The site on this DUF2497 domain-containing protein from Hyphomicrobiales posed a problem of mixed chemistry. Its helices presented a long stretch of leucine, methionine and valine, interspersed with acidic and basic side chains. A binder had to cover that greasy surface without stranding the neighboring charges away from water.

Target sequence: MSDITDASVGHAFQLLAGTRVSQNARTIEDMVQDMLRPMLQSWLDDNLPGMVERLVRAEIERVARGR

The starting design was a 94-residue minibinder with four helices: SRAVIEEGNNIVMRIAVGALEERSPEKAKEVKEYFKSRKERLSSDEEAYRRFVISDHEVLLNLAKTALKTKPEQRELFEIIVEHLESAIEELKA

This is the structural model for those sequences.
């Protein structure tokens, strides 16, 4: 992967995403975690209470409809 | 299918917990409990569960697209992440 030549960077990435990533989903999961770590940490610090509130609201609405 | 939704839920949970675990193990535990509780509470409402899982993937996608703009030296890697997340969202919507 790191050995990219004059070929289009976009072309190389499409091959990786469509071929190698589908064969090793664990590798892509690790990339997402590592490369987004500080942004994801910050987002979760700011947004976890809202995520919980949205879930609780959805549960209350479902119960109110008698599901 | 239901299996795709559950896999997507578990993948996002692992990513979020993994991102927090070293710095904030208490918050990582809260996030893990949120995802497991969400799976349990929404298990009877597949459409709602699907929407929550898609929404999580869209958050990750938006973060990756933001990183493309702010970290041009790593553009190649973030483009792979963006394409993967777009494909995952398409699969969840099918």
């Amino acid at each position: 992967m790191s050995d990219i030549t004059d070929a289009s960077v976009g072309h190389a990435f499409q091959l990786l995403a469509g071929t190698r990533v589908s064969q090793n989903a664990r590798t892509i999961e690790d990339m997402v975690q590592d490369m987004l770590r500080p942004m994801l940490q910050s987002w979760l610090d700011d947004n976890l209470p809202g995520m919980v509130e949205r879930l609780v609201r959805a549960e209350i609405e479902r119960v109110a409809r008698g599901r | 299918s239901r299996a795709v939704i559950e896999e997507g839920n578990n993948i996002v949970m692992r990513i979020a917990v993994g991102a927090l675990e070293e710095r904030s193990p208490e918050k990582a535990k809260e996030v893990k409990e949120y995802f497991k509780s969400r799976k349990e509470r929404l298990s009877s409402d597949e459409e709602a569960y699907r929407r929550f899982v898609i929404s999580d993937h869209e958050v990750l996608l938006n973060l990756a697209k933001t990183a493309l703009k702010t970290k041009p030296e790593q553009r190649e890697l973030f483009e792979i992440i963006v394409e993967h997340l777009e494909s995952a969202i398409e699969e969840l919507k099918a």

Every structure and binding outcome here came from computational prediction, and none was measured in an experiment. A script chose the swaps, all in the binder, and each design was built on and compared with the current lead, initially the starting design.

## Design 1: Q74L

Q74, in a binder loop, rested against the target's M35. For the Q74L variant, we'd expect binding on par with the current lead's, and the swap was not kept. Leucine held M35 and reached target I4, while binder L77 picked up target A12 and L16. These extra contacts toward the target's N-terminus apparently added little.

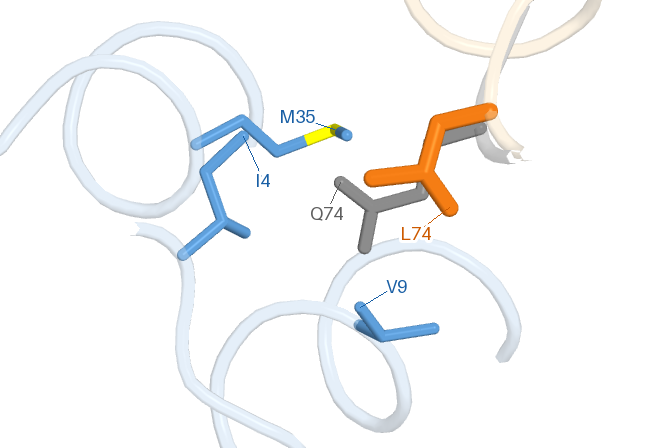
Q74L (old side chain gray, new orange) with target I4, V9 and M35 (blue), the old binder overlaid on the new pose. These views use one predicted model apiece and draw its polar contacts as dashes; the description keeps to bonds found in a majority of the models.

## Design 2: H84Y

H84, on helix 4, lay against the target's I28. Taken on its own, H84Y appeared to favor binding in the prediction, and this design became the current lead. Tyrosine kept the same partner, although binder L77 lost target M31. A larger, less polar ring plausibly made a better cover for the isoleucine.

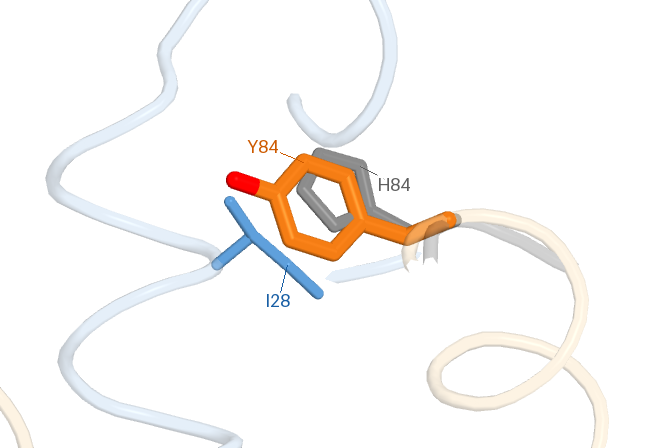
H84Y with target I28, the old binder overlaid on the new pose.

## Design 3: R38E

R38, on helix 2, leaned on the target's L55. According to the structural model, R38E greatly decreased binding, and it was dropped. Glutamate found no lasting partner and the pose moved, with binder Y34 losing target L48 and V52, and binder R41 losing L55. Arginine's long stem can shelter a leucine while its charge stays in water, which a shorter acid probably could not manage.

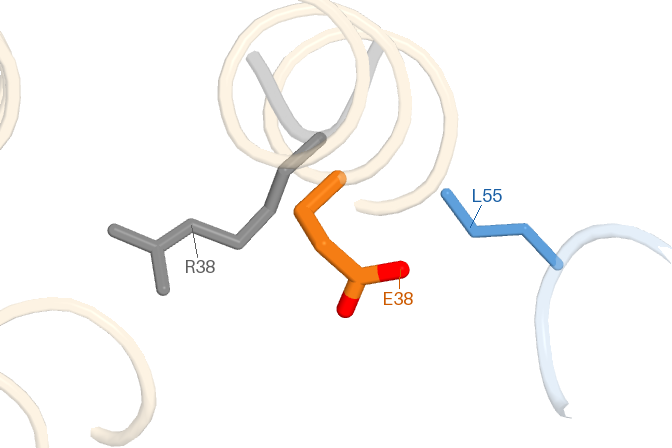
R38E with target L55, the old binder overlaid on the new pose.

## Design 4: I11Y, G18Y, S44E

On helix 1, I11 touched target E29 and the backbone of G18 hydrogen-bonded to target R37, while S44, in a loop, grazed target R62. Together the swaps probably impaired binding, by the prediction, and were discarded.

Y11 kept E29, and Y18 retained the backbone bond, lay against target Q33 and R37, and hydrogen-bonded to target D34. E44 had no stable partner. Among other changes, binder E22 gained a salt bridge to R37, and binder A19 lost its backbone bond there. The added contacts did not explain the decline, and no one swap could be blamed.

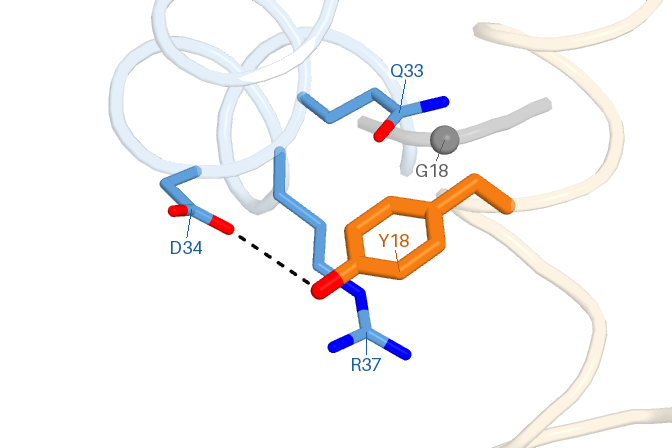
G18Y with target Q33, D34 and R37.

## Design 5: A19W

A19, on helix 1, nestled against target R37 and L40, with backbone hydrogen bonds to R37 and Q41. Against the current lead, A19W was predicted to bind far more weakly and was set aside. The model could not place the binder reliably. The helices likely approached too closely here to admit an indole ring.

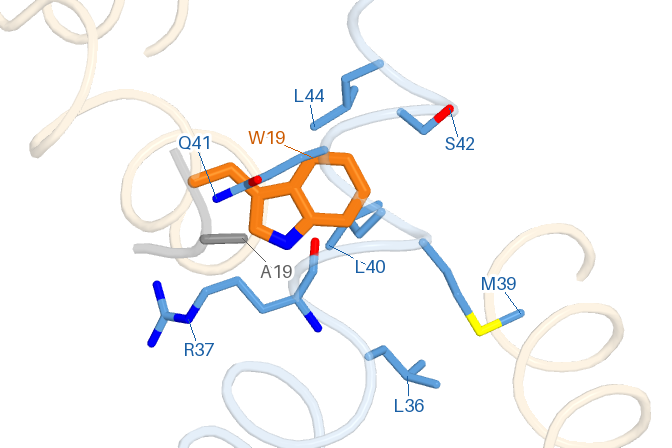
A19W overlaid on the earlier design's pose, with target L36, R37, M39, L40, Q41, S42 and L44.

## Design 6: E76S

E76, on helix 4, had no persistent contact with the target. For E76S, we'd expect binding much like the current lead's, so the lead stood. Serine found no partner either, suggesting that this position lay outside the working interface.

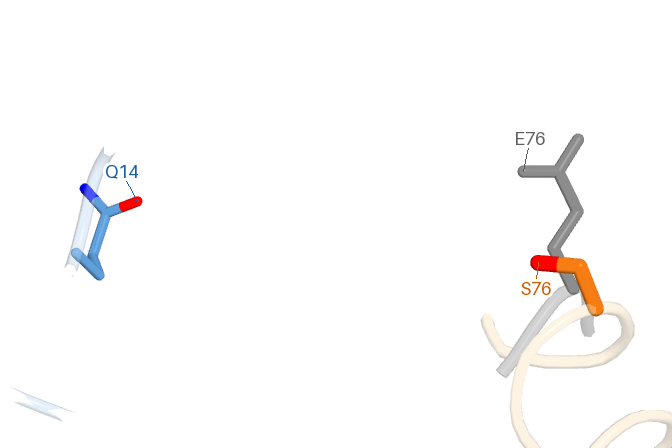
E76S with target Q14.

## Design 7: R14L, Y34E, L63A

R14, on helix 1, formed a salt bridge with target E29 but also sat near the like charge of target R26. Y34, on helix 2, covered target L48, M51, V52 and L55, and L63, on helix 3, met target L36, M39 and L40. As a set, the swaps appeared to disfavor modelled binding severely and were rejected.

No dependable pose emerged. Removing a salt bridge, putting an acid against a hydrophobic patch and shrinking a central leucine could each have hurt, but their effects could not be separated.

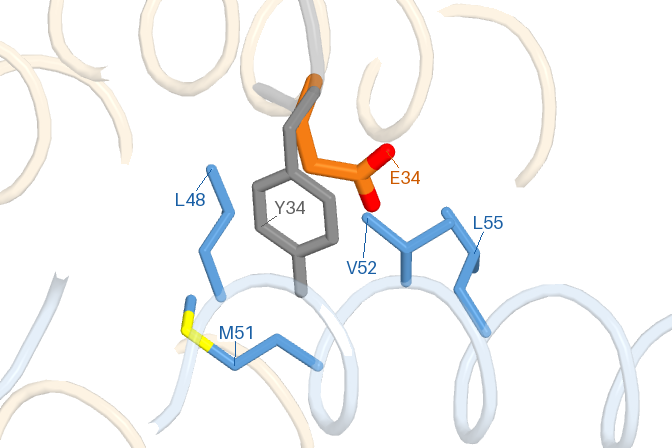
Y34E overlaid on the earlier design's pose, with target L48, M51, V52 and L55.

## Design 8: L20Q, R41E, L42Y

L20, on helix 1, touched target Q41 and L44. On helix 2, R41 lay along target L55 and E59 with a backbone hydrogen bond to R62, and L42 also met L55. According to the model, the combination left binding about the same, and it was not adopted.

Q20 retained only L44, and Y42 just brushed L55 and A58. E41 kept its packing and formed a salt bridge with R62, but brought its charge close to E59. Gains and losses may have cancelled, or these positions may simply have been forgiving.

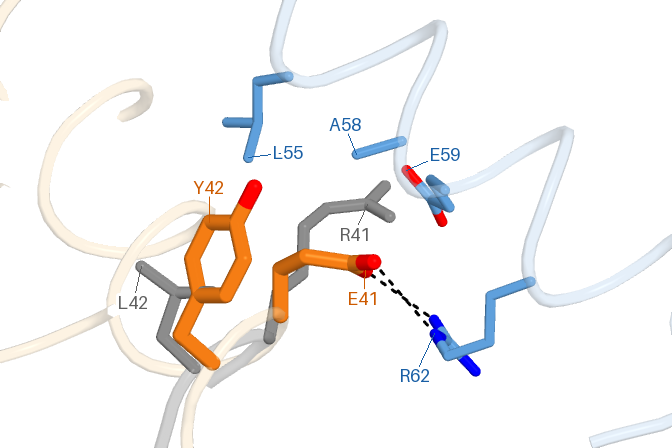
R41E and L42Y with target L55, A58, E59 and R62, the old binder overlaid on the new pose.

## Design 9: A16F, S37L, F78Y

A16, on helix 1, only skimmed target L40 and L44, and S37, on helix 2, had no regular partner. F78, on helix 4, sat against target M35 and L36. Judging by the prediction, these swaps probably improved binding, and all were carried forward in the new current lead.

F16 reached target L40, L44 and M51, and L37 met L55. Y78 preserved the old ring's contacts and added a hydrogen bond to the backbone of M35. Filling hydrophobic gaps and satisfying a backbone group presumably outweighed a few lost contacts elsewhere, though no swap could be credited individually.

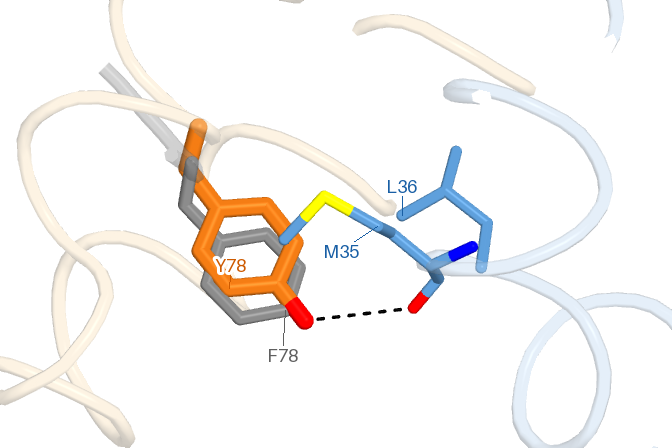
F78Y with target M35 and L36.

## Design 10: Y34V

In the current lead, Y34 spanned target M51, V52 and L55. By comparison, predicted binding for Y34V was weaker, and tyrosine stayed. Valine scarcely reached V52 and L55 and lost M51. Binder E30 and F35 gained contacts with target L48 and M51, respectively, but these apparently could not replace a broad ring over the patch.

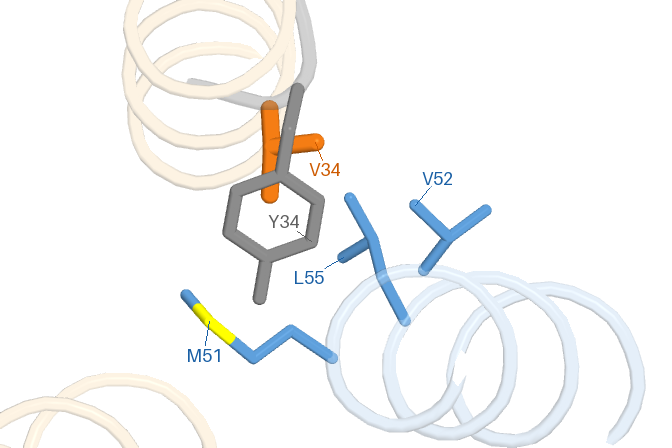
Y34V with target M51, V52 and L55.

## Design 11: F16L, R41D, R51Y

F16 contacted target L40, L44 and M51, R41 made a backbone hydrogen bond to target R62, and R51, on helix 3, had no consistent partner. For this variant, we'd expect much weaker binding than the current lead's, and it went no further.

L16 held only L44, and Y51 stayed unengaged. D41 touched target L55 and formed a salt bridge with R62, close to the like charge of E59. Since an acid at binder position 41 had been tolerated in design 8, lost coverage at 16 was a reasonable suspect, though unproven.

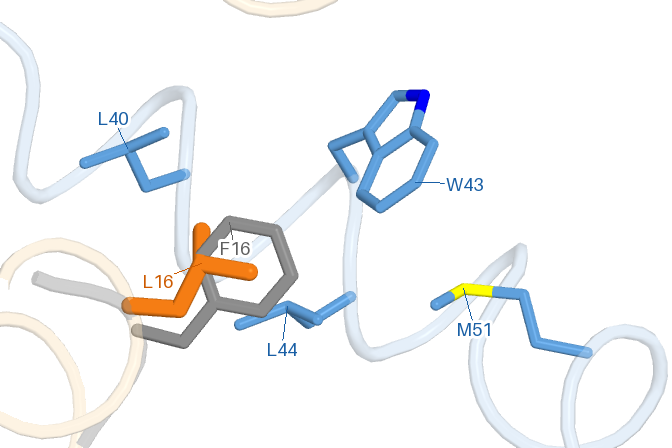
F16L with target L40, W43, L44 and M51.

## Design 12: L42I

L42 rested against target L55. On its own, L42I appeared binding-neutral in the model and was not retained. Isoleucine kept L55 and added target A58 and E59, while binder D45 lost its packing against target R62. The exact shape of the side chain seemed to matter little here.

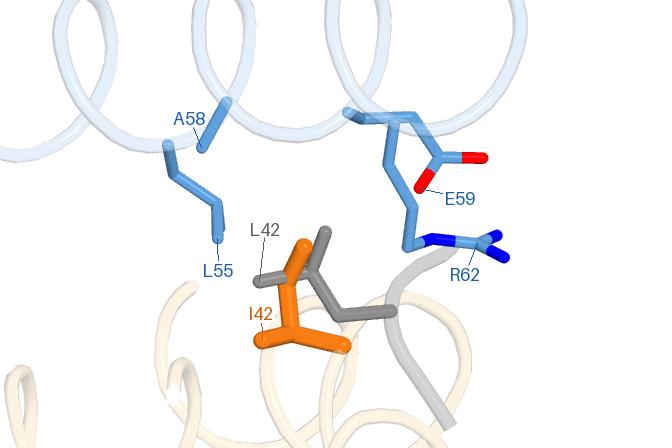
L42I with target L55, A58, E59 and R62.

## Design 13: R38M

R38 still lay against target L55. According to the structural model, R38M decreased binding, so arginine remained. Methionine preserved that contact, but binder F16 lost target M51, Y34 lost V52, and R41 lost its backbone bond to R62. Alongside R38E, this suggested that a greasy stem was only part of the job, and that arginine's charged tip also helped to seat the helix.

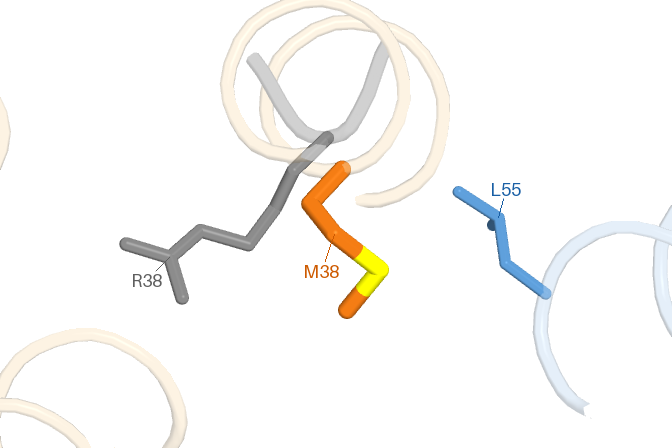
R38M with target L55, the old binder overlaid on the new pose.

## Design 14: I15N, R51V, Y78V

I15, on helix 1, fitted against target E29, V32 and Q33, while R51 had no steady role at the interface. Y78 touched target M35 and L36 and hydrogen-bonded to the M35 backbone. The prediction indicated that these swaps probably impaired binding greatly, and they were abandoned.

The complex could not be modelled with confidence. A polar residue facing V32 and the loss of the ring and hydroxyl at binder position 78 were both plausible causes, but neither was tested alone.

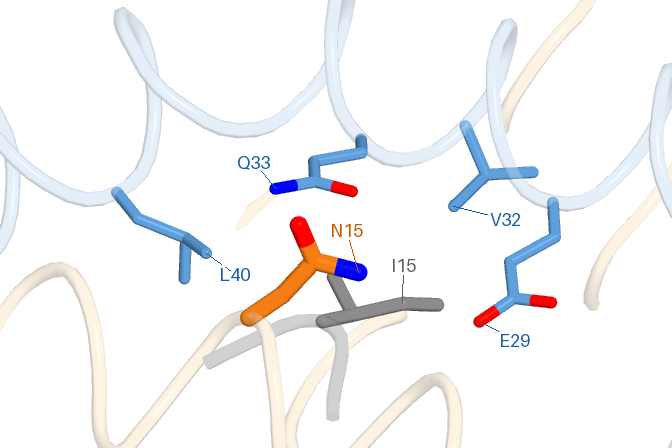
I15N with target E29, V32, Q33 and L40.

## Design 15: S44Y

The loop residue S44 made only glancing contact with target R62. Set beside the current lead, S44Y gave roughly equivalent predicted binding and was not kept. The ring settled against R62, but neighboring binder D45 lost its salt bridge to target R65, perhaps an even trade at the rim of the site.

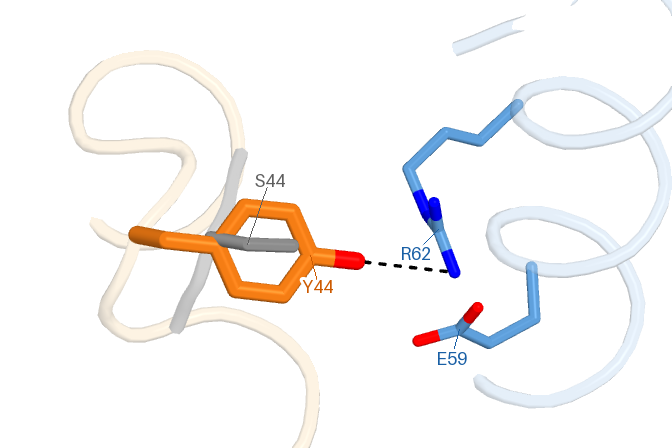
S44Y with target E59 and R62.

## Design 16: L77F

L77, on helix 4, touched target M31 and M35. For L77F, we'd expect binding level with the current lead's, and leucine stayed. Phenylalanine held M35 but not M31. Flexible methionines can accommodate varied shapes, which may explain why the ring made so little difference.

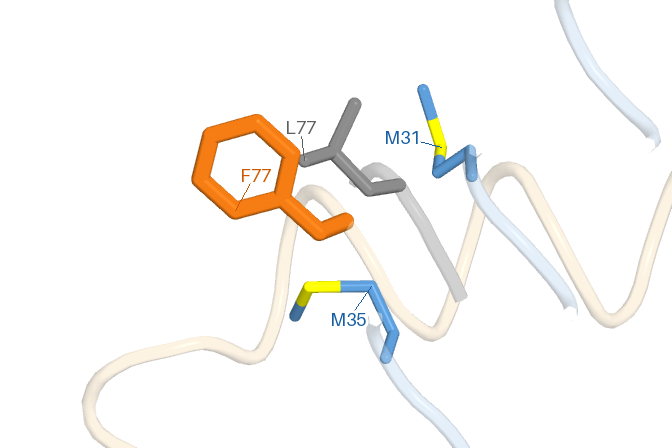
L77F with target M31 and M35.

## Design 17: F16E, Y34W, R41Q

F16 covered target L40, L44 and M51, Y34 covered M51, V52 and L55, and the backbone of R41 bonded to target R62. Taken together, the swaps appeared to disfavor binding in the model and were left behind.

E16 kept L40 and L44 but lost M51. W34 preserved the tyrosine's contacts and hydrogen-bonded to the M51 backbone, while Q41 hydrogen-bonded to target E59 and the L55 backbone. Placing a carboxylate among leucines may have cost more than these bonds returned, although the swaps were not separated.

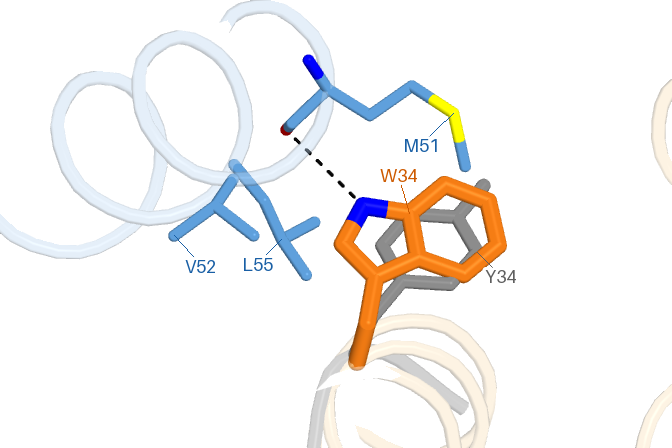
Y34W with target M51, V52 and L55, the old binder overlaid on the new pose.

## Design 18: L77I

L77 again started against target M31 and M35. According to the model, L77I left binding essentially unaffected, and the current lead was unchanged. Like phenylalanine, isoleucine kept only M35, suggesting that the M31 contact was dispensable from this position.

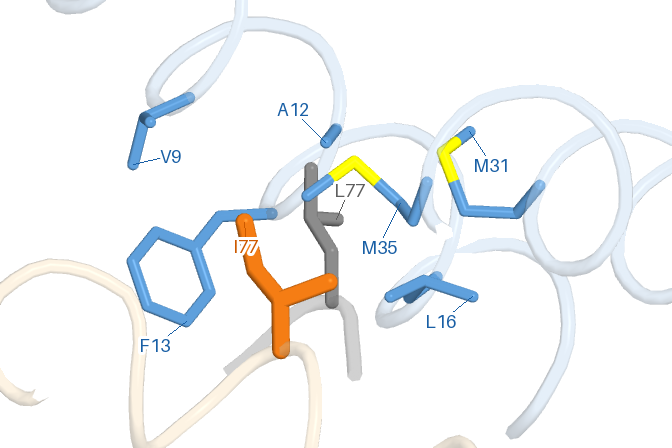
L77I with target V9, A12, F13, L16, M31 and M35.

## The final design and the site

The best design overall was design 9, carrying A16F, S37L, F78Y and H84Y. It was predicted to bind far better than the start, with a confidently modelled interface.

Final sequence: SRAVIEEGNNIVMRIFVGALEERSPEKAKEVKEYFKLRKERLSSDEEAYRRFVISDHEVLLNLAKTALKTKPEQRELYEIIVEYLESAIEELKA

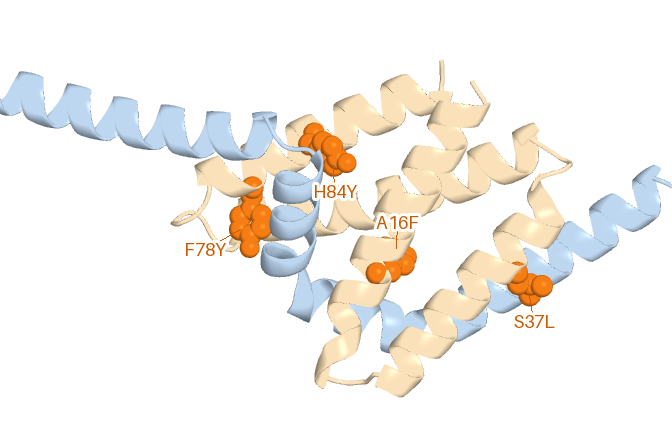
The final complex, with the target pale blue, the binder pale orange and the side chains that differ from the start as orange spheres.

The predictions favored broad hydrophobic coverage along the target's helices. Single swaps supported tyrosine at binder position 84 over target I28, a large ring at 34 over M51, V52 and L55, arginine at 38 beside L55, and a small residue at 19. Binder F16, L37 and Y78 were favored as a group, filling space near target L40, L44 and L55 and bonding to the M35 backbone.

Binder I15 and L63 were central hydrophobic contacts, though changed only in combinations. Salt bridges from binder R14, K27 and D45 to target E29, D45 and R65, respectively, bordered the interface, but their individual value was not established. Binder positions 42, 44, 74, 76 and 77 tolerated the single swaps tried without a predicted gain.

The predictions argued against bulk at binder position 19, trimming 34 and replacing the arginine at 38, and more tentatively against shrinking 16 or putting acids against the greasy surface. Extra contacts at the rim did little, and the modelled preference was for close-fitting nonpolar side chains, with polar tips able to reach water or a partner.